User: My target is the small terminase subunit of Tsarbombavirus, a phage DNA-packaging protein.

Target sequence: MAKKIESLTDEELALFVNYLIEGGTETEEEQAQLEDIKKRSITVEDAGTLIKVSLGYAIQNMHASMGNVMEQVRIQGIVLEKLGANQKIFKDAKVKYNKFLAEAEAQLAPQHPEVKVEEQEEADKEEK

Starting minibinder, 64 residues: SRTDEELKEEAFEAFDRTDDPDEQADIMIALVIALMAANGGELSIDEAAEIQREFLRRFREQNQ

Where does the binder sit?

Advisor: On a largely hydrophobic, helical surface that includes target Val44, Ile51, Leu55 and Ile59, and along a loop where target Arg40 and Ile42 offer backbone hydrogen bonds. The binder uses its second and third helices and the loop between them. All structures and outcomes here are computed, not measured. Each candidate is compared with the parent, the best design so far.

User: Quick question: does I33Y improve predicted binding?

Advisor: No, predicted binding is far worse. Ile33, on the binder's second helix, rests against target Val44. With tyrosine there is no reliable pose, so poor room for the ring is only a possible explanation. The parent stays.

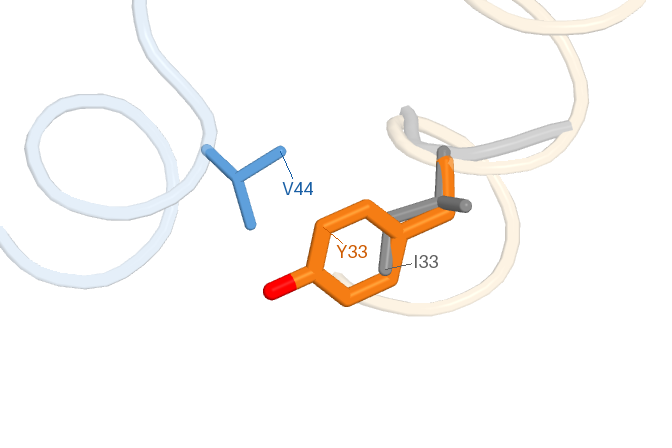
I33Y laid onto the parent's pose near target Val44, with the old side chain gray, the new one orange and target residues blue. In every panel, a dashed line is a polar contact in that particular model; a bond that most other predictions lack is treated as absent in the text.

User: What happens to binding if we go with I29L?

Advisor: It is predicted to improve greatly, and this candidate becomes the parent. On the second helix, Ile29 touches target Gly48, whereas leucine meets target Ala47 and Ile51. The two are the same size, so moving the branch away from the backbone probably gives a better fit.

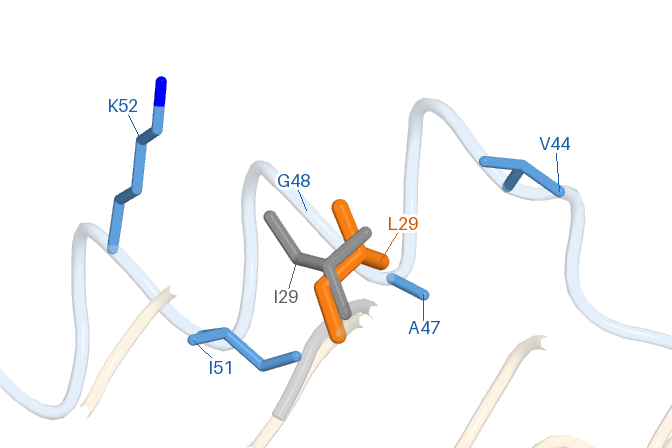
I29L among target Ala47, Gly48 and Ile51.

User: Assume R53M is introduced. Is binding predicted to drop?

Advisor: No, it is predicted to stay level. Arg53, on the third helix, touches and hydrogen-bonds to target Tyr19. Methionine gives up the bond but lies against target Tyr19 and Leu20, perhaps an even trade. The parent keeps arginine.

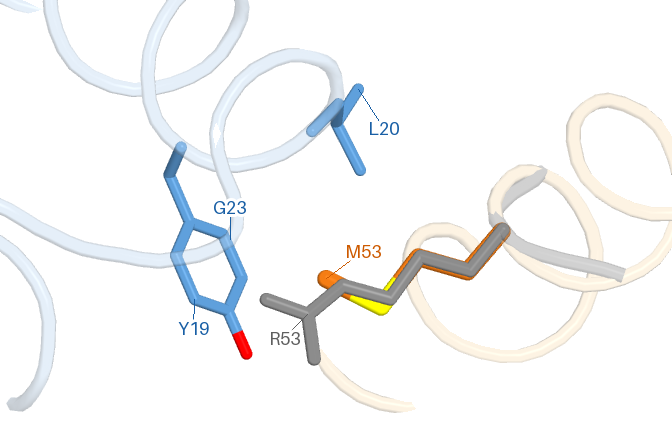
R53M beside target Tyr19 and Leu20.

User: Does D46E impair binding?

Advisor: No, modelled binding is left intact, and the parent stays. Either residue at this third-helix position touches target Lys38 and forms a backbone-to-backbone hydrogen bond with it, a bond that needs no particular side-chain length.

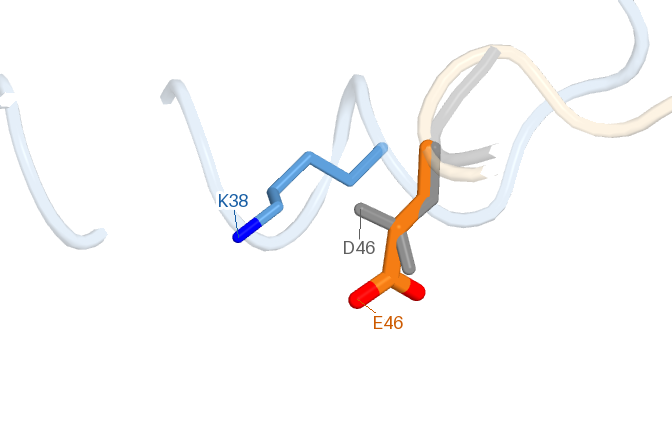
D46E next to target Lys38.

User: Might A48F make this a weaker binder?

Advisor: Stronger, in fact, by prediction. Ala48, on the third helix, reaches only target Ile42. Phenylalanine also reaches target Ala47, Leu50 and Ile51, apparently filling hydrophobic space that a methyl group leaves empty. A hydrogen bond from binder Arg53 to target Tyr19 is lost, but the mutation is carried forward.

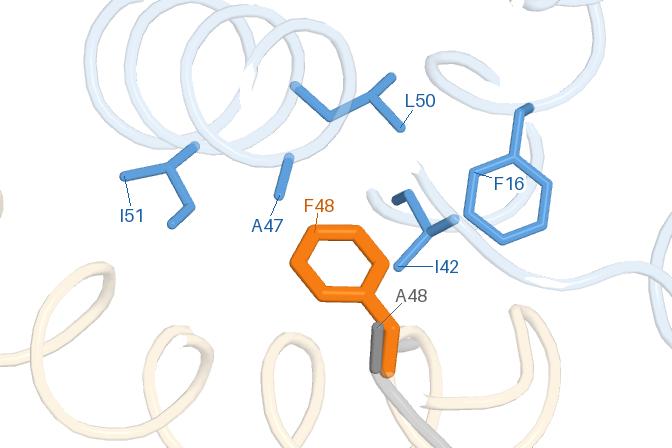
A48F among target Ile42, Ala47, Leu50 and Ile51.

User: Tell me what Q52W does to affinity.

Advisor: It leaves predicted affinity about the same. Gln52, on the third helix, touches target Ile51. Tryptophan adds target Leu20 and Leu55 and a hydrogen bond to Ser54, while binder Leu29 picks up target Gly48. However, binder Arg53 loses its bond to the target Tyr19 backbone, and binder Leu56 leaves target Ser54. These changes may cancel, and glutamine stays.

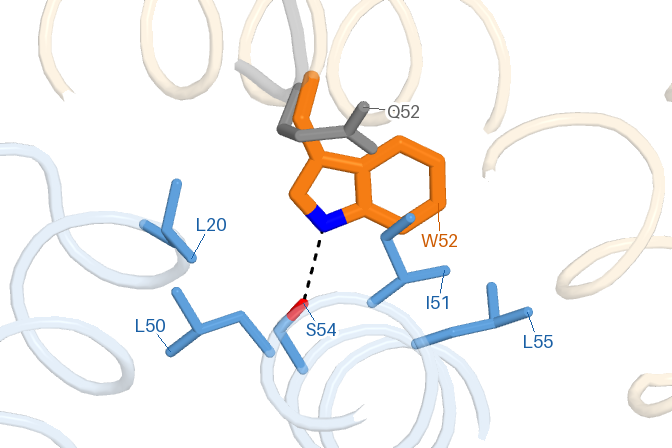
Q52W with target Leu20, Ile51, Ser54 and Leu55.

User: Does R53A make it bind better?

Advisor: No, predicted binding stays about the same. The parent's Arg53 touches target Tyr19 and Leu20 and bonds to the Tyr19 backbone. Alanine makes no lasting contact, though binder Gln52 gains a hydrogen bond to target Ser54. The arginine seems dispensable, but remains in the parent.

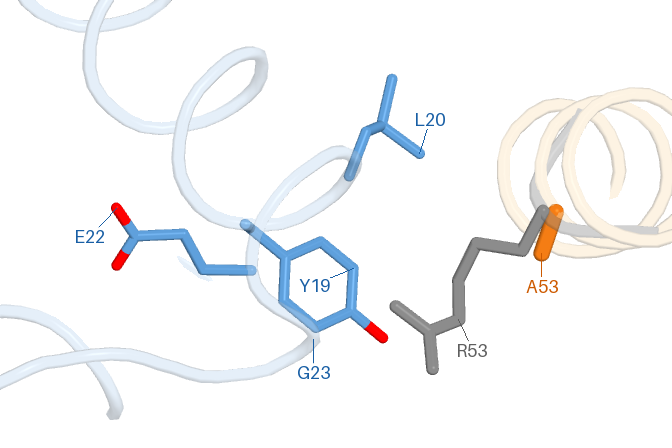
R53A near target Tyr19 and Leu20.

User: What happens if we go with N63S?

Advisor: Very little; computed binding is roughly unchanged. Near the end of the third helix, asparagine and serine both touch target Met62, so the shorter side chain seems to suffice. The parent stays.

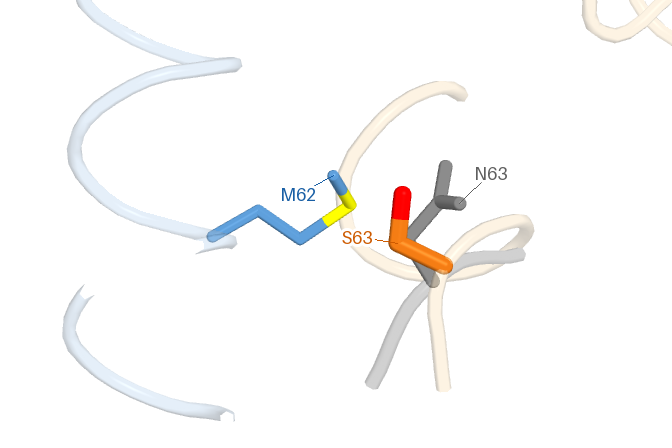
N63S beside target Met62.

User: Suppose L43S is introduced. Is binding predicted to drop?

Advisor: Yes, it is predicted to drop sharply, so leucine stays. In the binder's loop, both residues make the same backbone hydrogen bond with target Ile42, and the contacts don't explain the loss. Leucine might help hold the loop in shape.

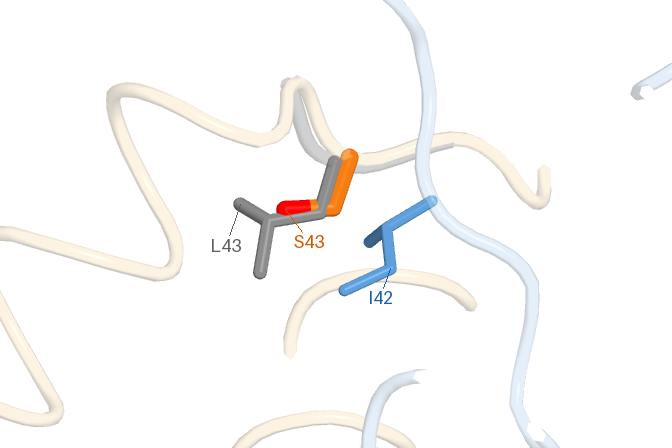
L43S next to target Ile42.

User: Does S44D impair binding?

Advisor: No, predicted binding holds steady. Ser44, in the binder's loop, only grazes target Lys38, Arg40 and Ser41, and aspartate grazes the latter two, forming no salt bridge. Binder Leu43 gains contact with target Ile42 and binder Gln52 bonds to target Ser54, without a net benefit. The parent stays.

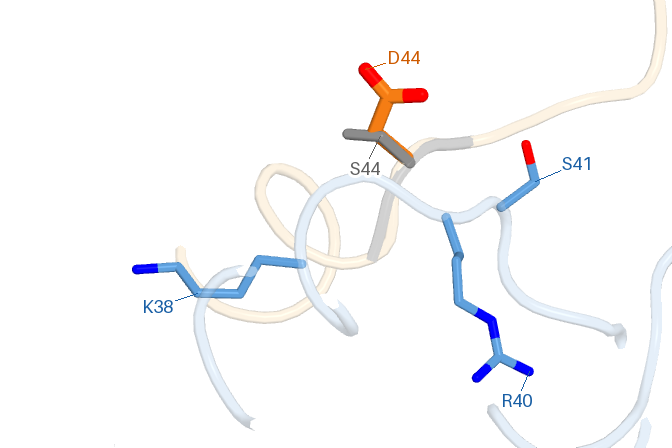
S44D near target Lys38, Arg40 and Ser41.

User: I wonder whether L29F makes it a weaker binder.

Advisor: Not weaker, just equivalent in the predictions. Binder Leu29 meets target Ala47 and Ile51; phenylalanine keeps Ile51 and exchanges Ala47 for target Val44 and Gly48. This patch seems to accept a ring without rewarding it, so leucine stays.

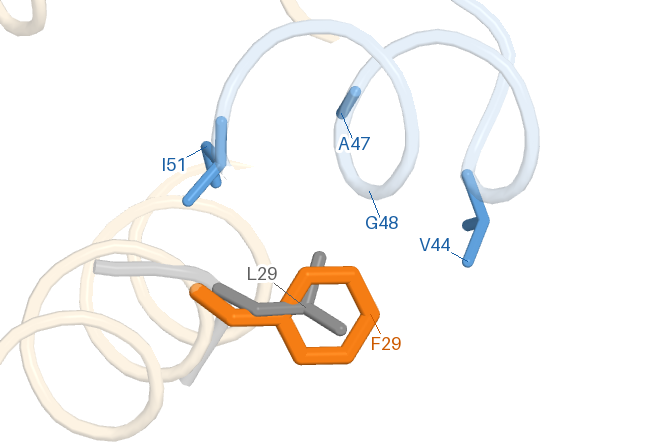
L29F among target Val44, Ala47, Gly48 and Ile51.

User: Tell me what L56H does to affinity.

Advisor: It leaves computed affinity roughly unchanged. Leu56, on the third helix, lies against target Leu20, Ser54 and Leu55. Histidine keeps only Ser54 but hydrogen-bonds to it, which may offset the lost hydrophobic contact. The parent keeps leucine.

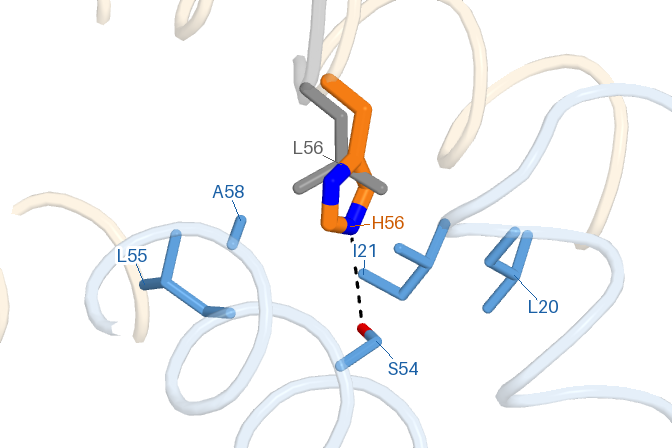
L56H with target Leu20, Ser54 and Leu55.

User: Does L29M make it bind better?

Advisor: No, binding is expected to stay about the same. Methionine keeps leucine's contacts with target Ala47 and Ile51 and adds Val44, but the parent stays. Leucine, phenylalanine and methionine all reach target Ile51, unlike the starting isoleucine, which suggests that this is the useful contact.

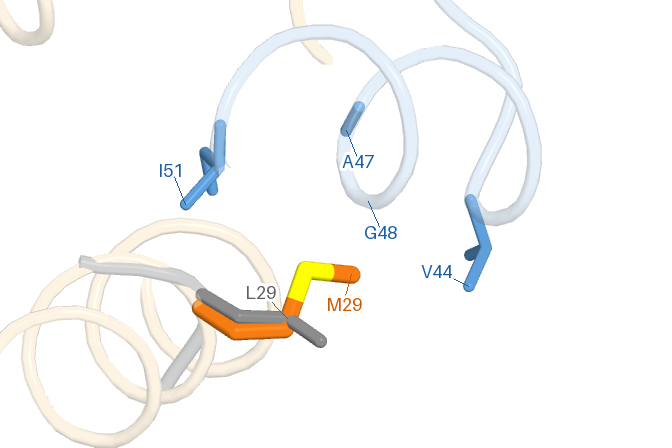
L29M among target Val44, Ala47 and Ile51.

User: What happens to binding with Q52F?

Advisor: Nothing much, by prediction. Phenylalanine keeps glutamine's contact with target Ile51 and adds Leu20 and Ser54. Meanwhile, binder Leu56 gains target Ile21 but loses Ser54, and binder Arg53 loses target Leu20. As with tryptophan, the ring may mostly take over surface its neighbours already cover. Glutamine stays.

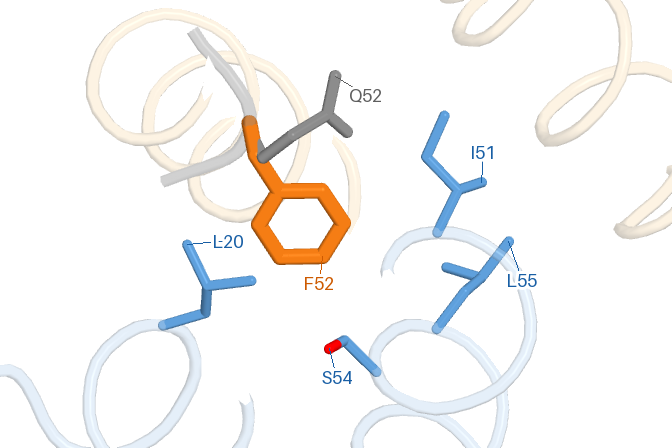
Q52F with target Leu20, Ile51 and Ser54.

User: Assume I45D is introduced. Is binding predicted to drop?

Advisor: Yes, a large drop is predicted, and the parent stays. Ile45, at the start of the third helix, nestles among target Leu8, Phe16, Ile37, Lys38, Arg40, Ser41 and Ile42, with a backbone hydrogen bond to Arg40. Aspartate yields no dependable pose, plausibly because burying a charge among hydrophobic side chains is costly.

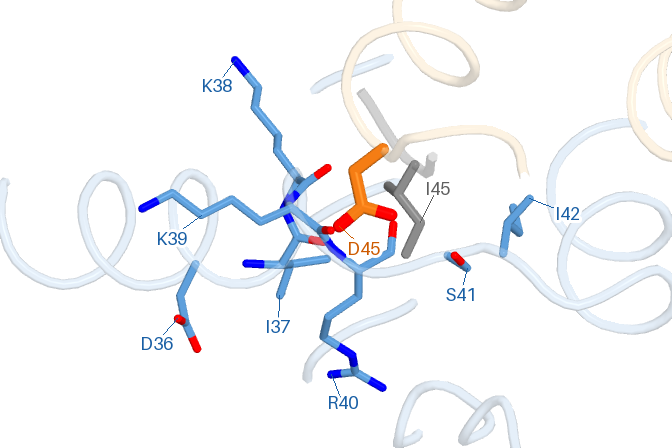
I45D laid onto the parent's pose near target Ile37, Lys38, Arg40 and Ile42.

User: Does L56W impair binding?

Advisor: Yes, predicted binding is impaired. Tryptophan abandons leucine's contacts with target Leu20, Ser54 and Leu55 and touches only Ala58, while binder Arg53 also loses target Leu20. Since histidine is tolerated, the larger double ring is probably too bulky. Leucine stays.

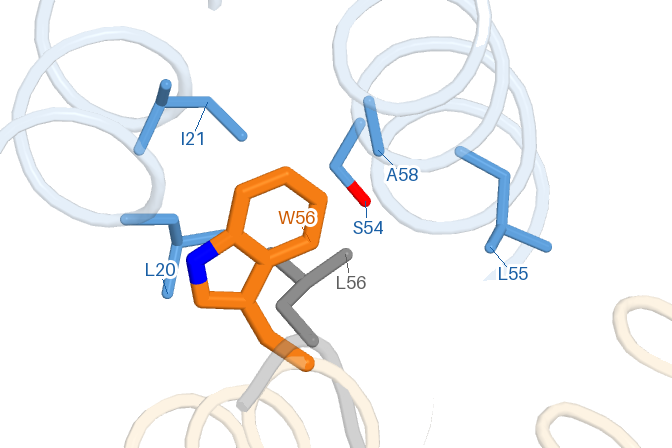
L56W with target Leu20, Ser54, Leu55 and Ala58.

User: Might I45Y make this a weaker binder?

Advisor: No, it is predicted to be stronger, and it becomes the parent. Tyrosine keeps all of isoleucine's contacts, including the backbone bond, extends to target Asp46 and Leu50, and hydrogen-bonds to that aspartate. Its ring likely suits the hydrophobic pocket while its hydroxyl finds a polar partner. Binder Leu43 also gains contact with target Ile42, and binder Gln52 bonds to target Ser54.

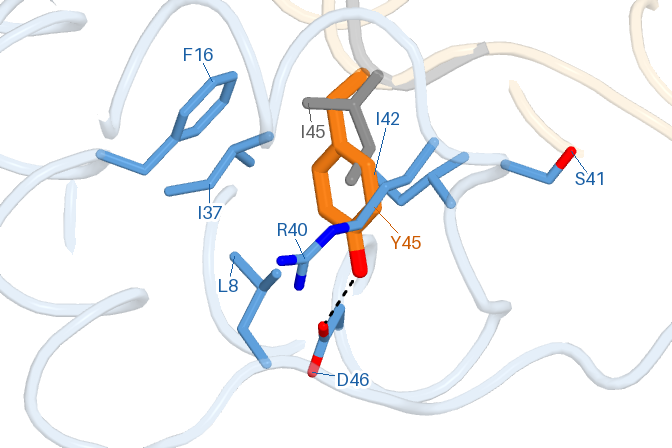
I45Y among target Leu8, Phe16, Ile37, Ile42 and Asp46.

User: Tell me what S44Y does to affinity.

Advisor: It leaves predicted affinity about level. Serine only brushes the target from Lys38 to Ile42, whereas tyrosine settles against target Arg40 and Ser41. Binder Tyr45, though, loses its close fit against target Asp46 and Leu50, possibly cancelling the gain. Serine stays.

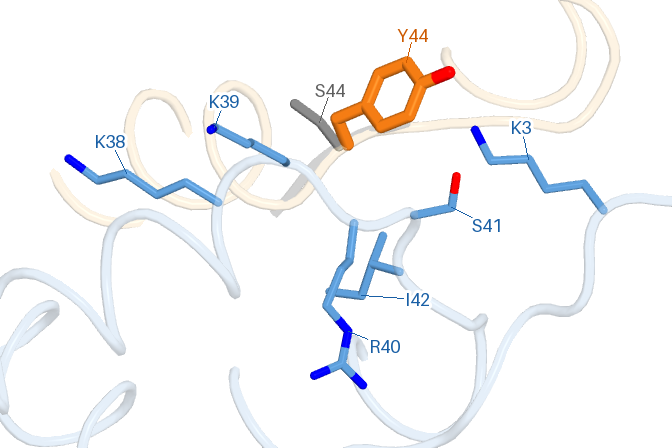
S44Y beside target Arg40 and Ser41.

User: Which candidate is best overall?

Advisor: The one carrying I29L, A48F and I45Y. It is predicted to bind far better than the start, with a confidently modelled interface.

Its sequence: SRTDEELKEEAFEAFDRTDDPDEQADIMLALVIALMAANGGELSYDEFAEIQREFLRRFREQNQ

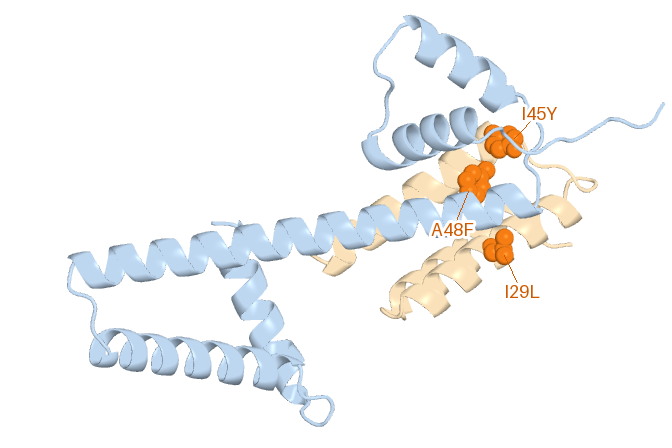
The whole final complex, with the target pale blue, the binder pale orange and the side chains changed by I29L, I45Y and A48F as orange spheres.

User: So what does this target want from a binder?

Advisor: The predictions favor well-fitted hydrophobic side chains at three binder positions. At 29, they favor leucine or a similar residue that reaches target Ile51. At 48, phenylalanine spans target Ile42 to Ile51. At 45, tyrosine occupies the pocket by target Phe16 and bonds to target Asp46. Backbone hydrogen bonds to target Lys38, Arg40 and Ile42 accompany these contacts. Binder Phe59 also covers a hydrophobic patch, though no mutation tests it.

The predictions also favor keeping binder Ile33 and Leu43, and avoiding tyrosine at 33, serine at 43, aspartate at 45 and tryptophan at 56. Binder positions 44, 46, 52, 53 and 63 tolerate the mutations tried without improving, and the extra contacts made by rings at 44 and 52 come with losses for their neighbours.